# A helical minibinder against FlhA

Our target was FlhA from Gammaproteobacteria, part of the flagellar protein export machinery.

Target sequence: MPVITLIPELEQILHQTMQASGGESAGIEPGLAERLQTSLSQATQEQELKGEPAVLLTSGVLRSTLAKFVKNTIPSLRVLSYQEIPDEKQIRIVQAVGN

Starting binder, 87 residues: HLSEKERTLLKLEMIIQYIRMARRVVRKFREELKGLSLEEKLAFVIKKVAEEISKDPEMDRKYREHGLFEYAPNFAAYEIKYMLENQ

Computed backbone of the complex, before any changes:
């Protein structure tokens, strides 16, 4: 299964942001939110051009917030947590987002 | 000789593998984890995953070469705590 991930540094920043904001996507800094949305949209388009599914794999803490974050703007991007992937499912990381 | 991008993706795959091993440890040792504080549970899981990695010489070598025995648990701590609080 092809997956898009966040680079570790970005995921850590988002974890800290979610702790401070109580899990609201509105707590993400607007500049970071814009860059994240642009990067995820680009990664999603690249998967669509290949004829492959676009899946963002992330931590359980971030899963619902990121799903809400992209729901209206990148509707074809599926967001899954590590816990939602069966143990036997092979994962291939095609891109790490977070310049 | 790996590029910087290839090295980054390899580390991420190894970290995801670490998280999957931690999930199996949480499931396997559920009874032994009862009664421990969150921080004690986290330390127990990290120790058990390190033991599993050390049983496989190739995996042990790769983790040592990439500095992942320290890095992977520090990165995975939020997810392991999430598992412990939600399972």

The structures and binding effects I describe all came from computation, not from experiment.

The binder sat on the target with its first and fourth helices. On the first, Leu12, Glu13, Ile16 and Ile19 covered a largely nonpolar surface formed by the target's Pro8, Tyr82 and Ile93. Further along, Arg20, Arg23 and Arg27 reached the target's loop around Asp87. The fourth helix stretched from the target's Pro8 and His15 across to its Gly60 and Gln83.

Each candidate was built on the best design so far, which I call the reference. The residues being changed always belonged to the binder.

## Along the first helix

We began with Glu13 to Asn, Arg20 to Glu and Gln87 to Glu. Glu13 had rested on the target's Ile93, Arg20 had hydrogen-bonded to its backbone at Pro86 and Lys89, and Gln87, in a loop, had no lasting partner. Together, the changes made predicted binding weaker. Asn13 gained a backbone hydrogen bond, but Glu20 lost hold of the target, plausibly because a carboxylate cannot donate hydrogen bonds to backbone carbonyls.

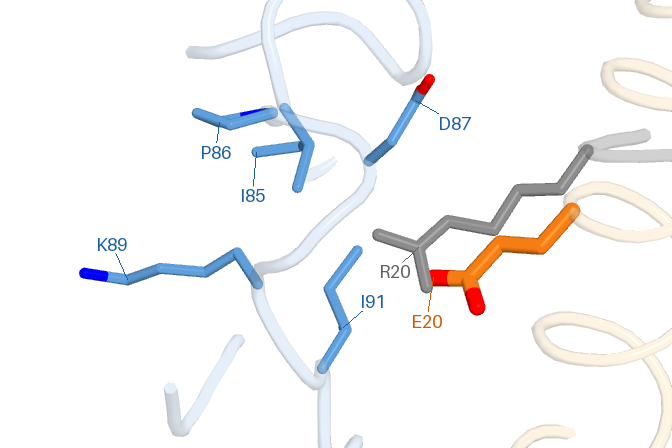
Arg20 to Glu near the target's Pro86, Asp87 and Lys89, with the old side chain gray, the new one orange and target residues blue. Dashes in these pictures mark polar contacts in a single prediction; the discussion ignores those that don't recur across predictions.

Next came Glu13 to Gln, Gln87 to Lys and Arg27 to Tyr, which replaced a salt-bridge partner of the target's Asp87. With these changes, modelled affinity was preserved. Gln13 bonded to the target's backbone at Ile91 and Ile93, while Tyr27 and Lys87 found no partner. Gain and loss may have cancelled.

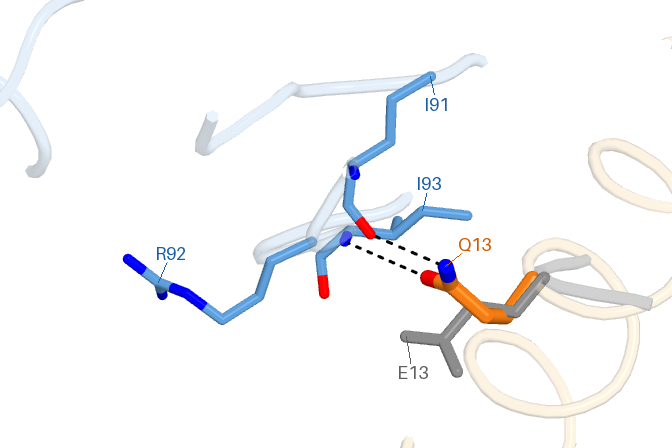
Glu13 to Gln beside the target's Ile91, Arg92 and Ile93.

Leu12 to Ala, Glu13 to His and Tyr78 to Glu altered residues lying against the target's Pro8, Ile93 and His15, respectively. The set appeared inconsequential for predicted binding. All three replacements only grazed the target, suggesting that the original contacts were dispensable.

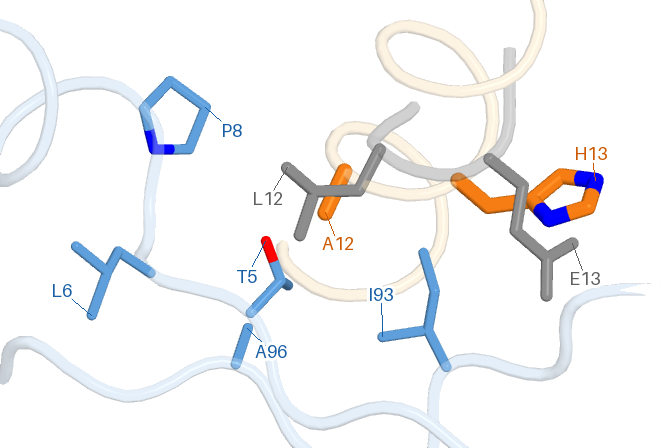
Leu12 to Ala and Glu13 to His near the target's Thr5, Pro8 and Ile93.

Another candidate combined Leu12 to Trp, Ile19 to Leu and Arg20 to Lys, at positions touching the target's Pro8, Tyr82 and Asp87 loop. The model suggested that this left affinity lower than before. Trp12 spread widely over the target and Leu19 stayed on its Tyr82, but Lys20 kept only the bond to its Lys89. Extra contact was no guarantee of improvement.

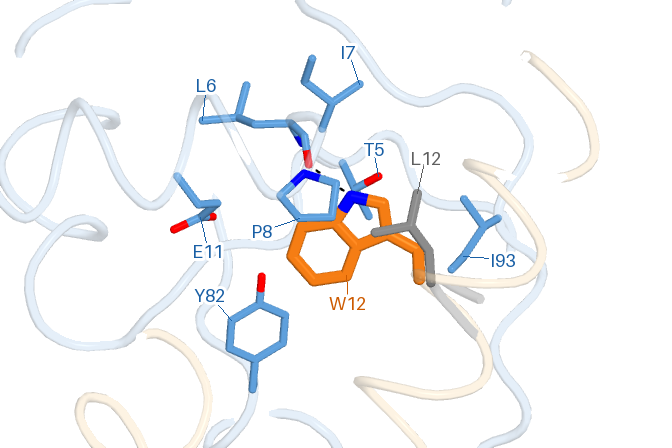
Leu12 to Trp among the target's Thr5, Leu6, Pro8 and Ile93.

Then Leu12 to Ser, on its own, replaced the side chain resting on the target's Pro8. For predicted binding, this was beneficial, and the candidate became the reference. Serine made only glancing contact, but the binder's Thr8 now met the target's Ile7, and its Tyr71 and Phe75 reached the target's Glu9. A smaller residue perhaps let its neighbors settle better.

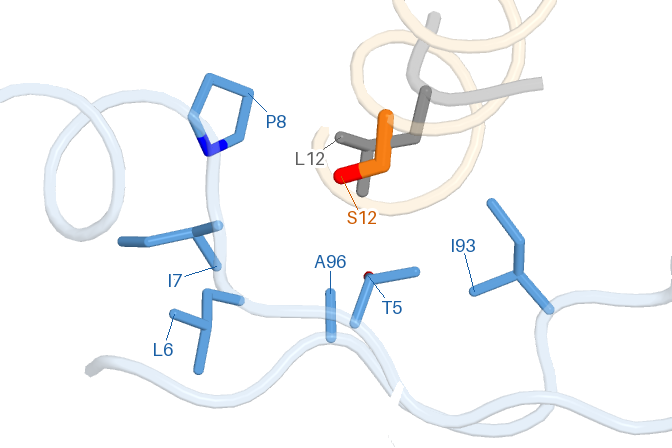
Leu12 to Ser near the target's Thr5, Ile7, Pro8 and Ile93.

## The Asp87 loop and the surface around Gln83

Arg23 to Tyr replaced a residue that bonded to the target's backbone at Tyr82, Gln83 and Ile85 and paired with its Asp87. The change made computed binding weaker. The ring lay against the target's Tyr82 and Gln83 without those polar links, so the site probably needed a positively charged donor.

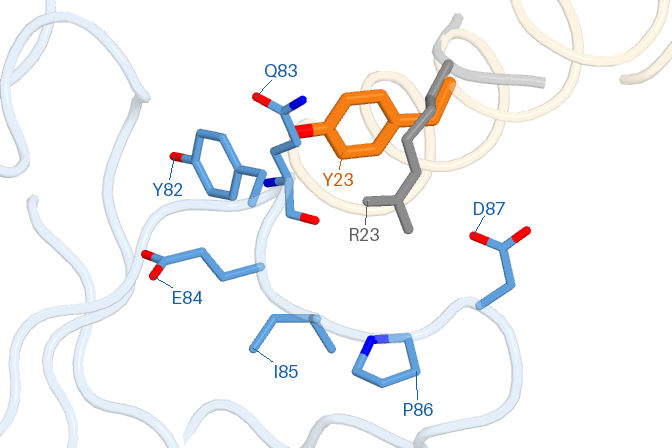
Arg23 to Tyr beside the target's Tyr82, Gln83, Ile85 and Asp87.

We then tried Ile19 to Met, Glu79 to Arg and Met83 to Phe. Ile19 had touched the target's Tyr82, Met83 its Gln83, and Glu79 had hydrogen-bonded to its Gly60 backbone and Gln83. Here, predicted affinity fell steeply. Met19 and Phe83 kept their partners, whereas Arg79 gave up both bonds for a salt bridge with the target's Glu11. That made the charge reversal a likely, though unisolated, cause.

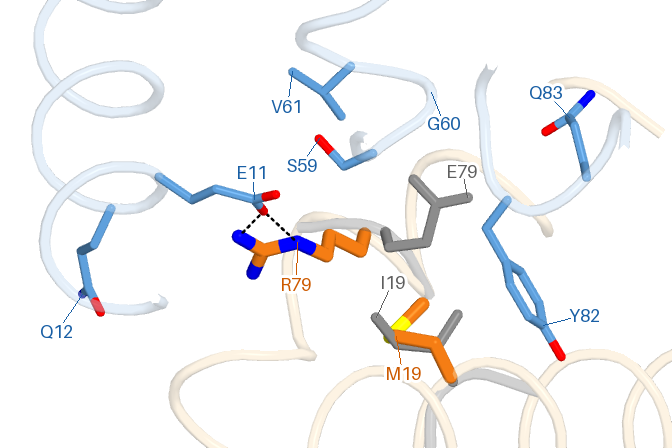
Glu79 to Arg and Ile19 to Met around the target's Glu11, Gly60, Tyr82 and Gln83.

Glu79 to Gln tested the same hydrogen-bonding position alone, keeping the shape but removing the charge. It appeared detrimental to modelled binding. Glutamine kept the same partners, so its contacts did not explain the loss; perhaps a carboxylate accepts those bonds more strongly.

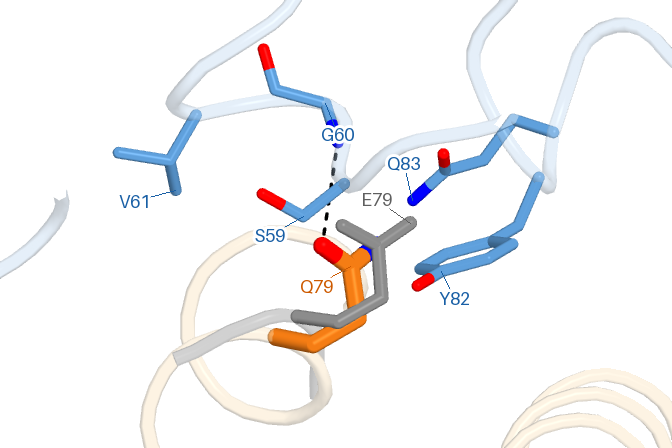
Glu79 to Gln beside the target's Ser59, Gly60 and Gln83.

Leu9 to Gly and Arg23 to Gln came together. Leu9 had lain on the target's Ile93 and Gln95, and Arg23 had gripped its Asp87 loop. The model put affinity lower than before. Gly9 lost contact and Gln23 only brushed the target. Either loss could have mattered, as could glycine's tendency to loosen helices.

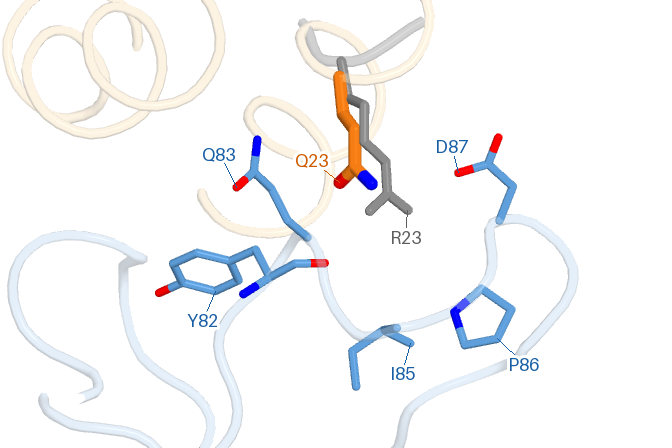
Arg23 to Gln near the target's Tyr82, Gln83 and Asp87.

Arg20 to Leu and Tyr78 to Pro replaced hydrogen-bond partners of the target's Asp87 loop and Gln19. For predicted binding, the pair was neutral. Leu20 lightly met the target's Tyr82 and Ile91, and Pro78 its His15. Apparently position 20 could do without backbone bonds, at least in this combination.

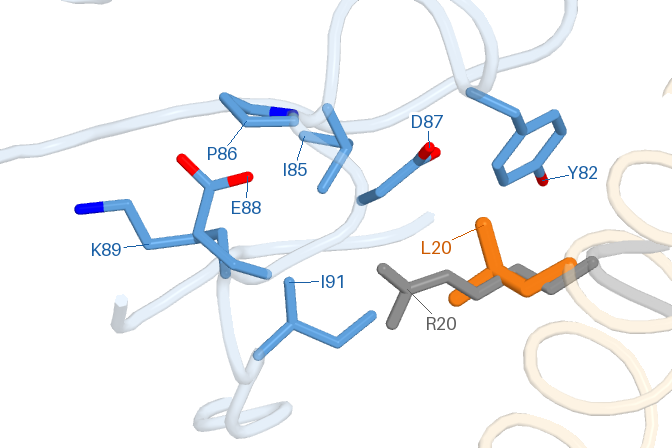
Arg20 to Leu near the target's Tyr82, Pro86 and Ile91.

Ile16 to Val shortened a side chain on the target's Tyr82 and Ile93, while Arg23 to Lys changed the partner of its Asp87. The pair made predicted binding stronger and gave us a new reference. Val16 kept both contacts, Lys23 kept the salt bridge and backbone bonds to the target's Tyr82 and Ile85, and Arg20 now leaned on that tyrosine. Smaller residues may have fitted more snugly, though neither was tested alone.

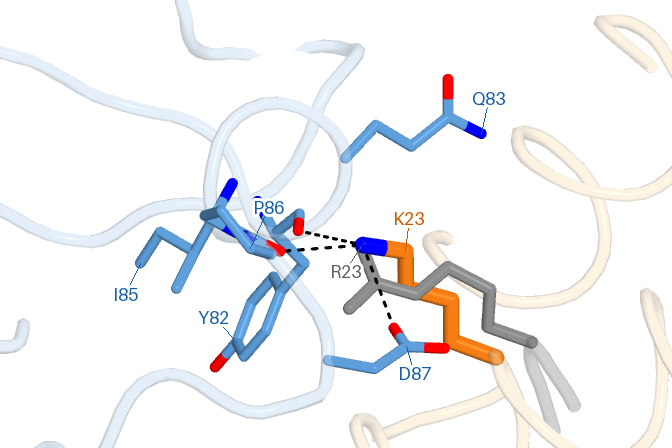
Arg23 to Lys beside the target's Tyr82, Ile85 and Asp87.

## The Pro8 edge and its neighbors

Thr8 to Glu changed a residue that skimmed the target's Ile7 and Ala96. Computed affinity held steady. The new carboxylate sat near the target's Glu9, but water may have screened the repulsion at this edge.

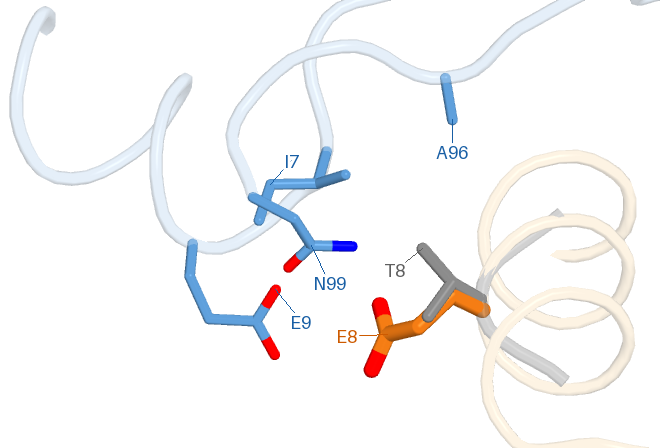
Thr8 to Glu near the target's Ile7, Glu9 and Ala96.

The next candidate carried Arg20 to Asp, Phe75 to Leu and Tyr82 to Met. Arg20 had held the target's Asp87 loop, Phe75 had covered its Pro8, Glu9 and Gln12, and the binder's Tyr82 its Gly60, Val61 and Gln83. The combination appeared strongly detrimental to predicted binding. Asp20 disengaged, and each of the other two lost a partner. An acid near the target's Asp87 and the loss of two rings could all have contributed.

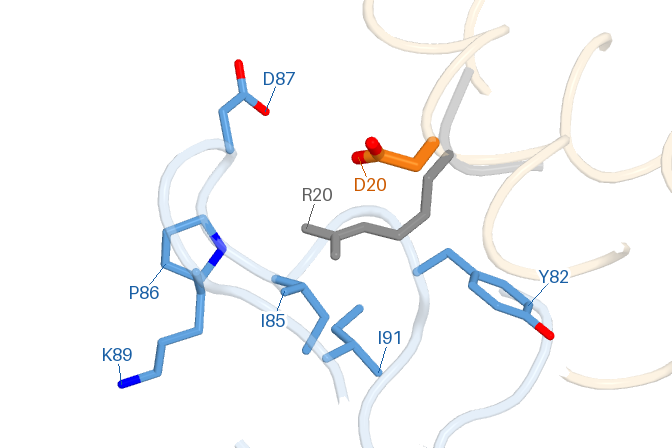
Arg20 to Asp near the target's Pro86, Asp87 and Ile91.

Then came Lys11 to Leu, Phe75 to Tyr and Tyr78 to Pro. Lys11 had paired with the target's Glu9, Phe75 had lain over its Pro8, and Tyr78 against its His15. The model suggested higher affinity than before, and all three changes entered the reference. Leu11 now met the target's Pro8, Tyr75 covered its Pro8, Glu11 and Gln12, and Pro78 hardly reached its His15. Better nonpolar cover of the target's proline may have outweighed the lost salt bridge.

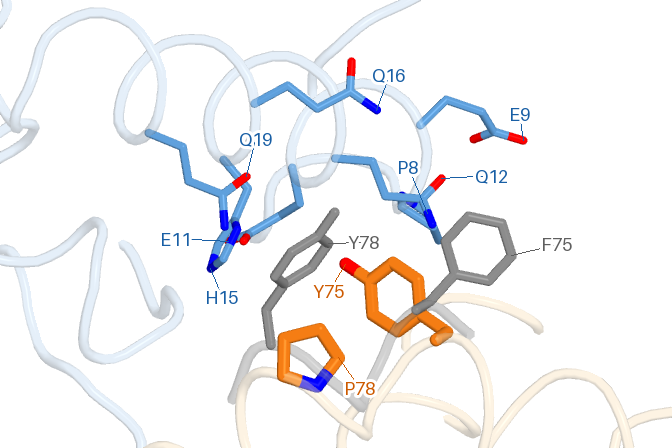
Phe75 to Tyr and Tyr78 to Pro near the target's Pro8, Glu11, Gln12 and His15.

Glu4 to Pro altered a position early in the first helix with no lasting target contact. For modelled binding, it was neutral. Proline also stayed clear of the target, and a helix's first turn generally tolerates it.

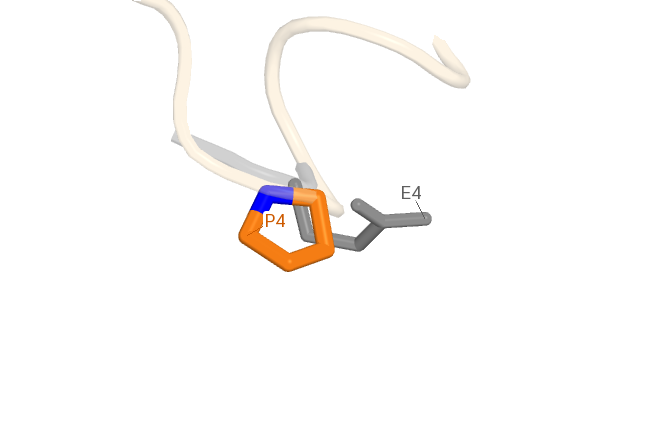
Glu4 to Pro, with no target residue close enough to be drawn.

## Around the target's Tyr82 and Ile91

Leu9 to Thr, Arg20 to Trp and Tyr75 to Ser changed residues on the target's Ile93, its Asp87 loop and its Pro8, respectively. They made predicted binding weaker. Trp20 lay across the target's Tyr82, Ile85, Asp87 and Ile91, but Thr9 lost contact and Ser75 kept little. The thinner packing at those two positions may have been the cost.

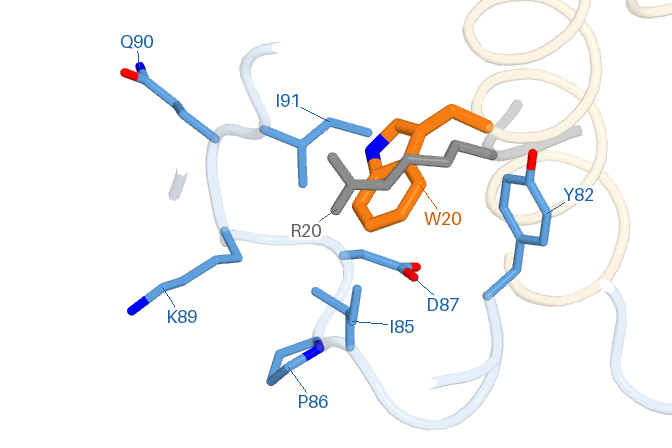
Arg20 to Trp against the target's Tyr82, Ile85, Asp87 and Ile91.

Ile19 to Tyr and Arg24 to Val replaced residues touching the target's Tyr82 and Asp87. With both in place, computed affinity dropped sharply. Tyr19 gained a hydrogen bond to the target's Glu11, yet Arg20 and Lys23 stopped packing on the target's Tyr82, and Val24 scarcely reached its Asp87. The bulky ring may have displaced the helix, although removing a positive charge could also have mattered.

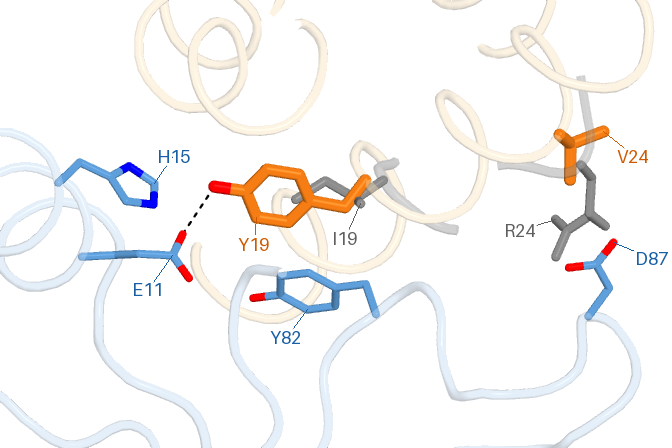
Ile19 to Tyr and Arg24 to Val near the target's Glu11, Tyr82 and Asp87.

Arg20 to Phe, alone, replaced the side chain that lay on the target's Tyr82 and Ile91 and bonded to its loop backbone. It appeared inconsequential for predicted binding. The ring nestled against the target's Leu57, Tyr82, Ile85 and Ile91, so nonpolar packing seemingly made up for the hydrogen bonds.

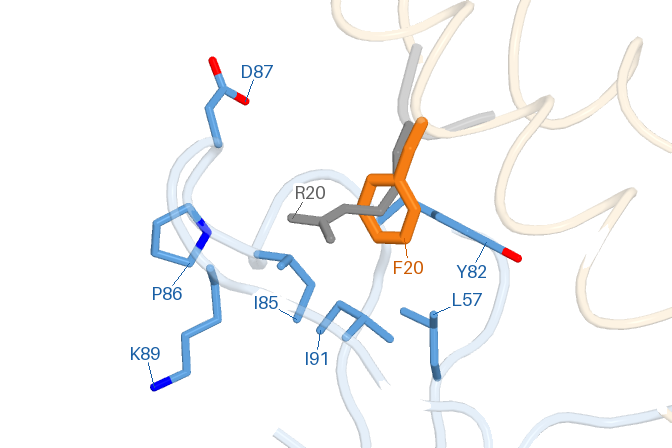
Arg20 to Phe among the target's Leu57, Tyr82, Ile85 and Ile91.

## The whole interface

The best design carried Lys11 to Leu, Leu12 to Ser, Ile16 to Val, Arg23 to Lys, Phe75 to Tyr and Tyr78 to Pro. Its predicted binding was far better than the start's, with a confidently modelled interface.

Final sequence: HLSEKERTLLLSEMIVQYIRMAKRVVRKFREELKGLSLEEKLAFVIKKVAEEISKDPEMDRKYREHGLFEYAPNYAAPEIKYMLENQ

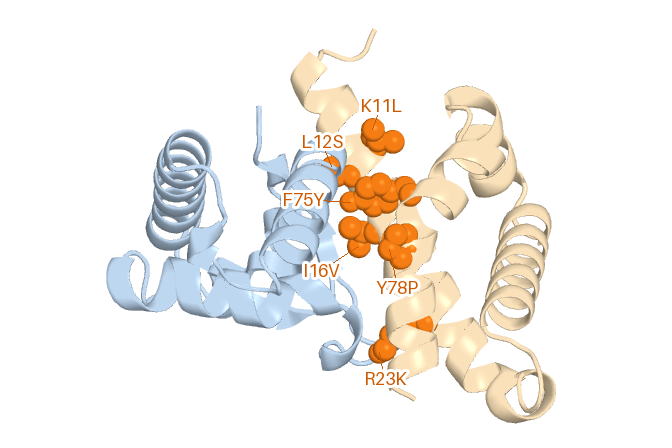
The final complex, with the target pale blue, the binder pale orange and side chains that differ from the start as orange spheres.

So what did this target want? The predictions favored modest aliphatic residues at binder positions 16 and 19, over the target's Tyr82, and leucine at 9, on its Ile93. Around the target's Pro8, they favored a small serine at 12 and, as part of a combined change, leucine at 11 and an aromatic ring at 75.

Facing the target's Asp87 loop, they favored a positive charge at 23, while position 20 accepted either arginine's hydrogen bonds or phenylalanine's packing. Near the target's Gly60, they favored glutamate at 79, with the binder's Tyr82 retained alongside.

The predictions argued against removing the charge at 23 or 79. Less certainly, since these came with other changes, they also argued against acids at 20, bulky rings at 12 or 19, and shrinking the side chains at 9 or 75.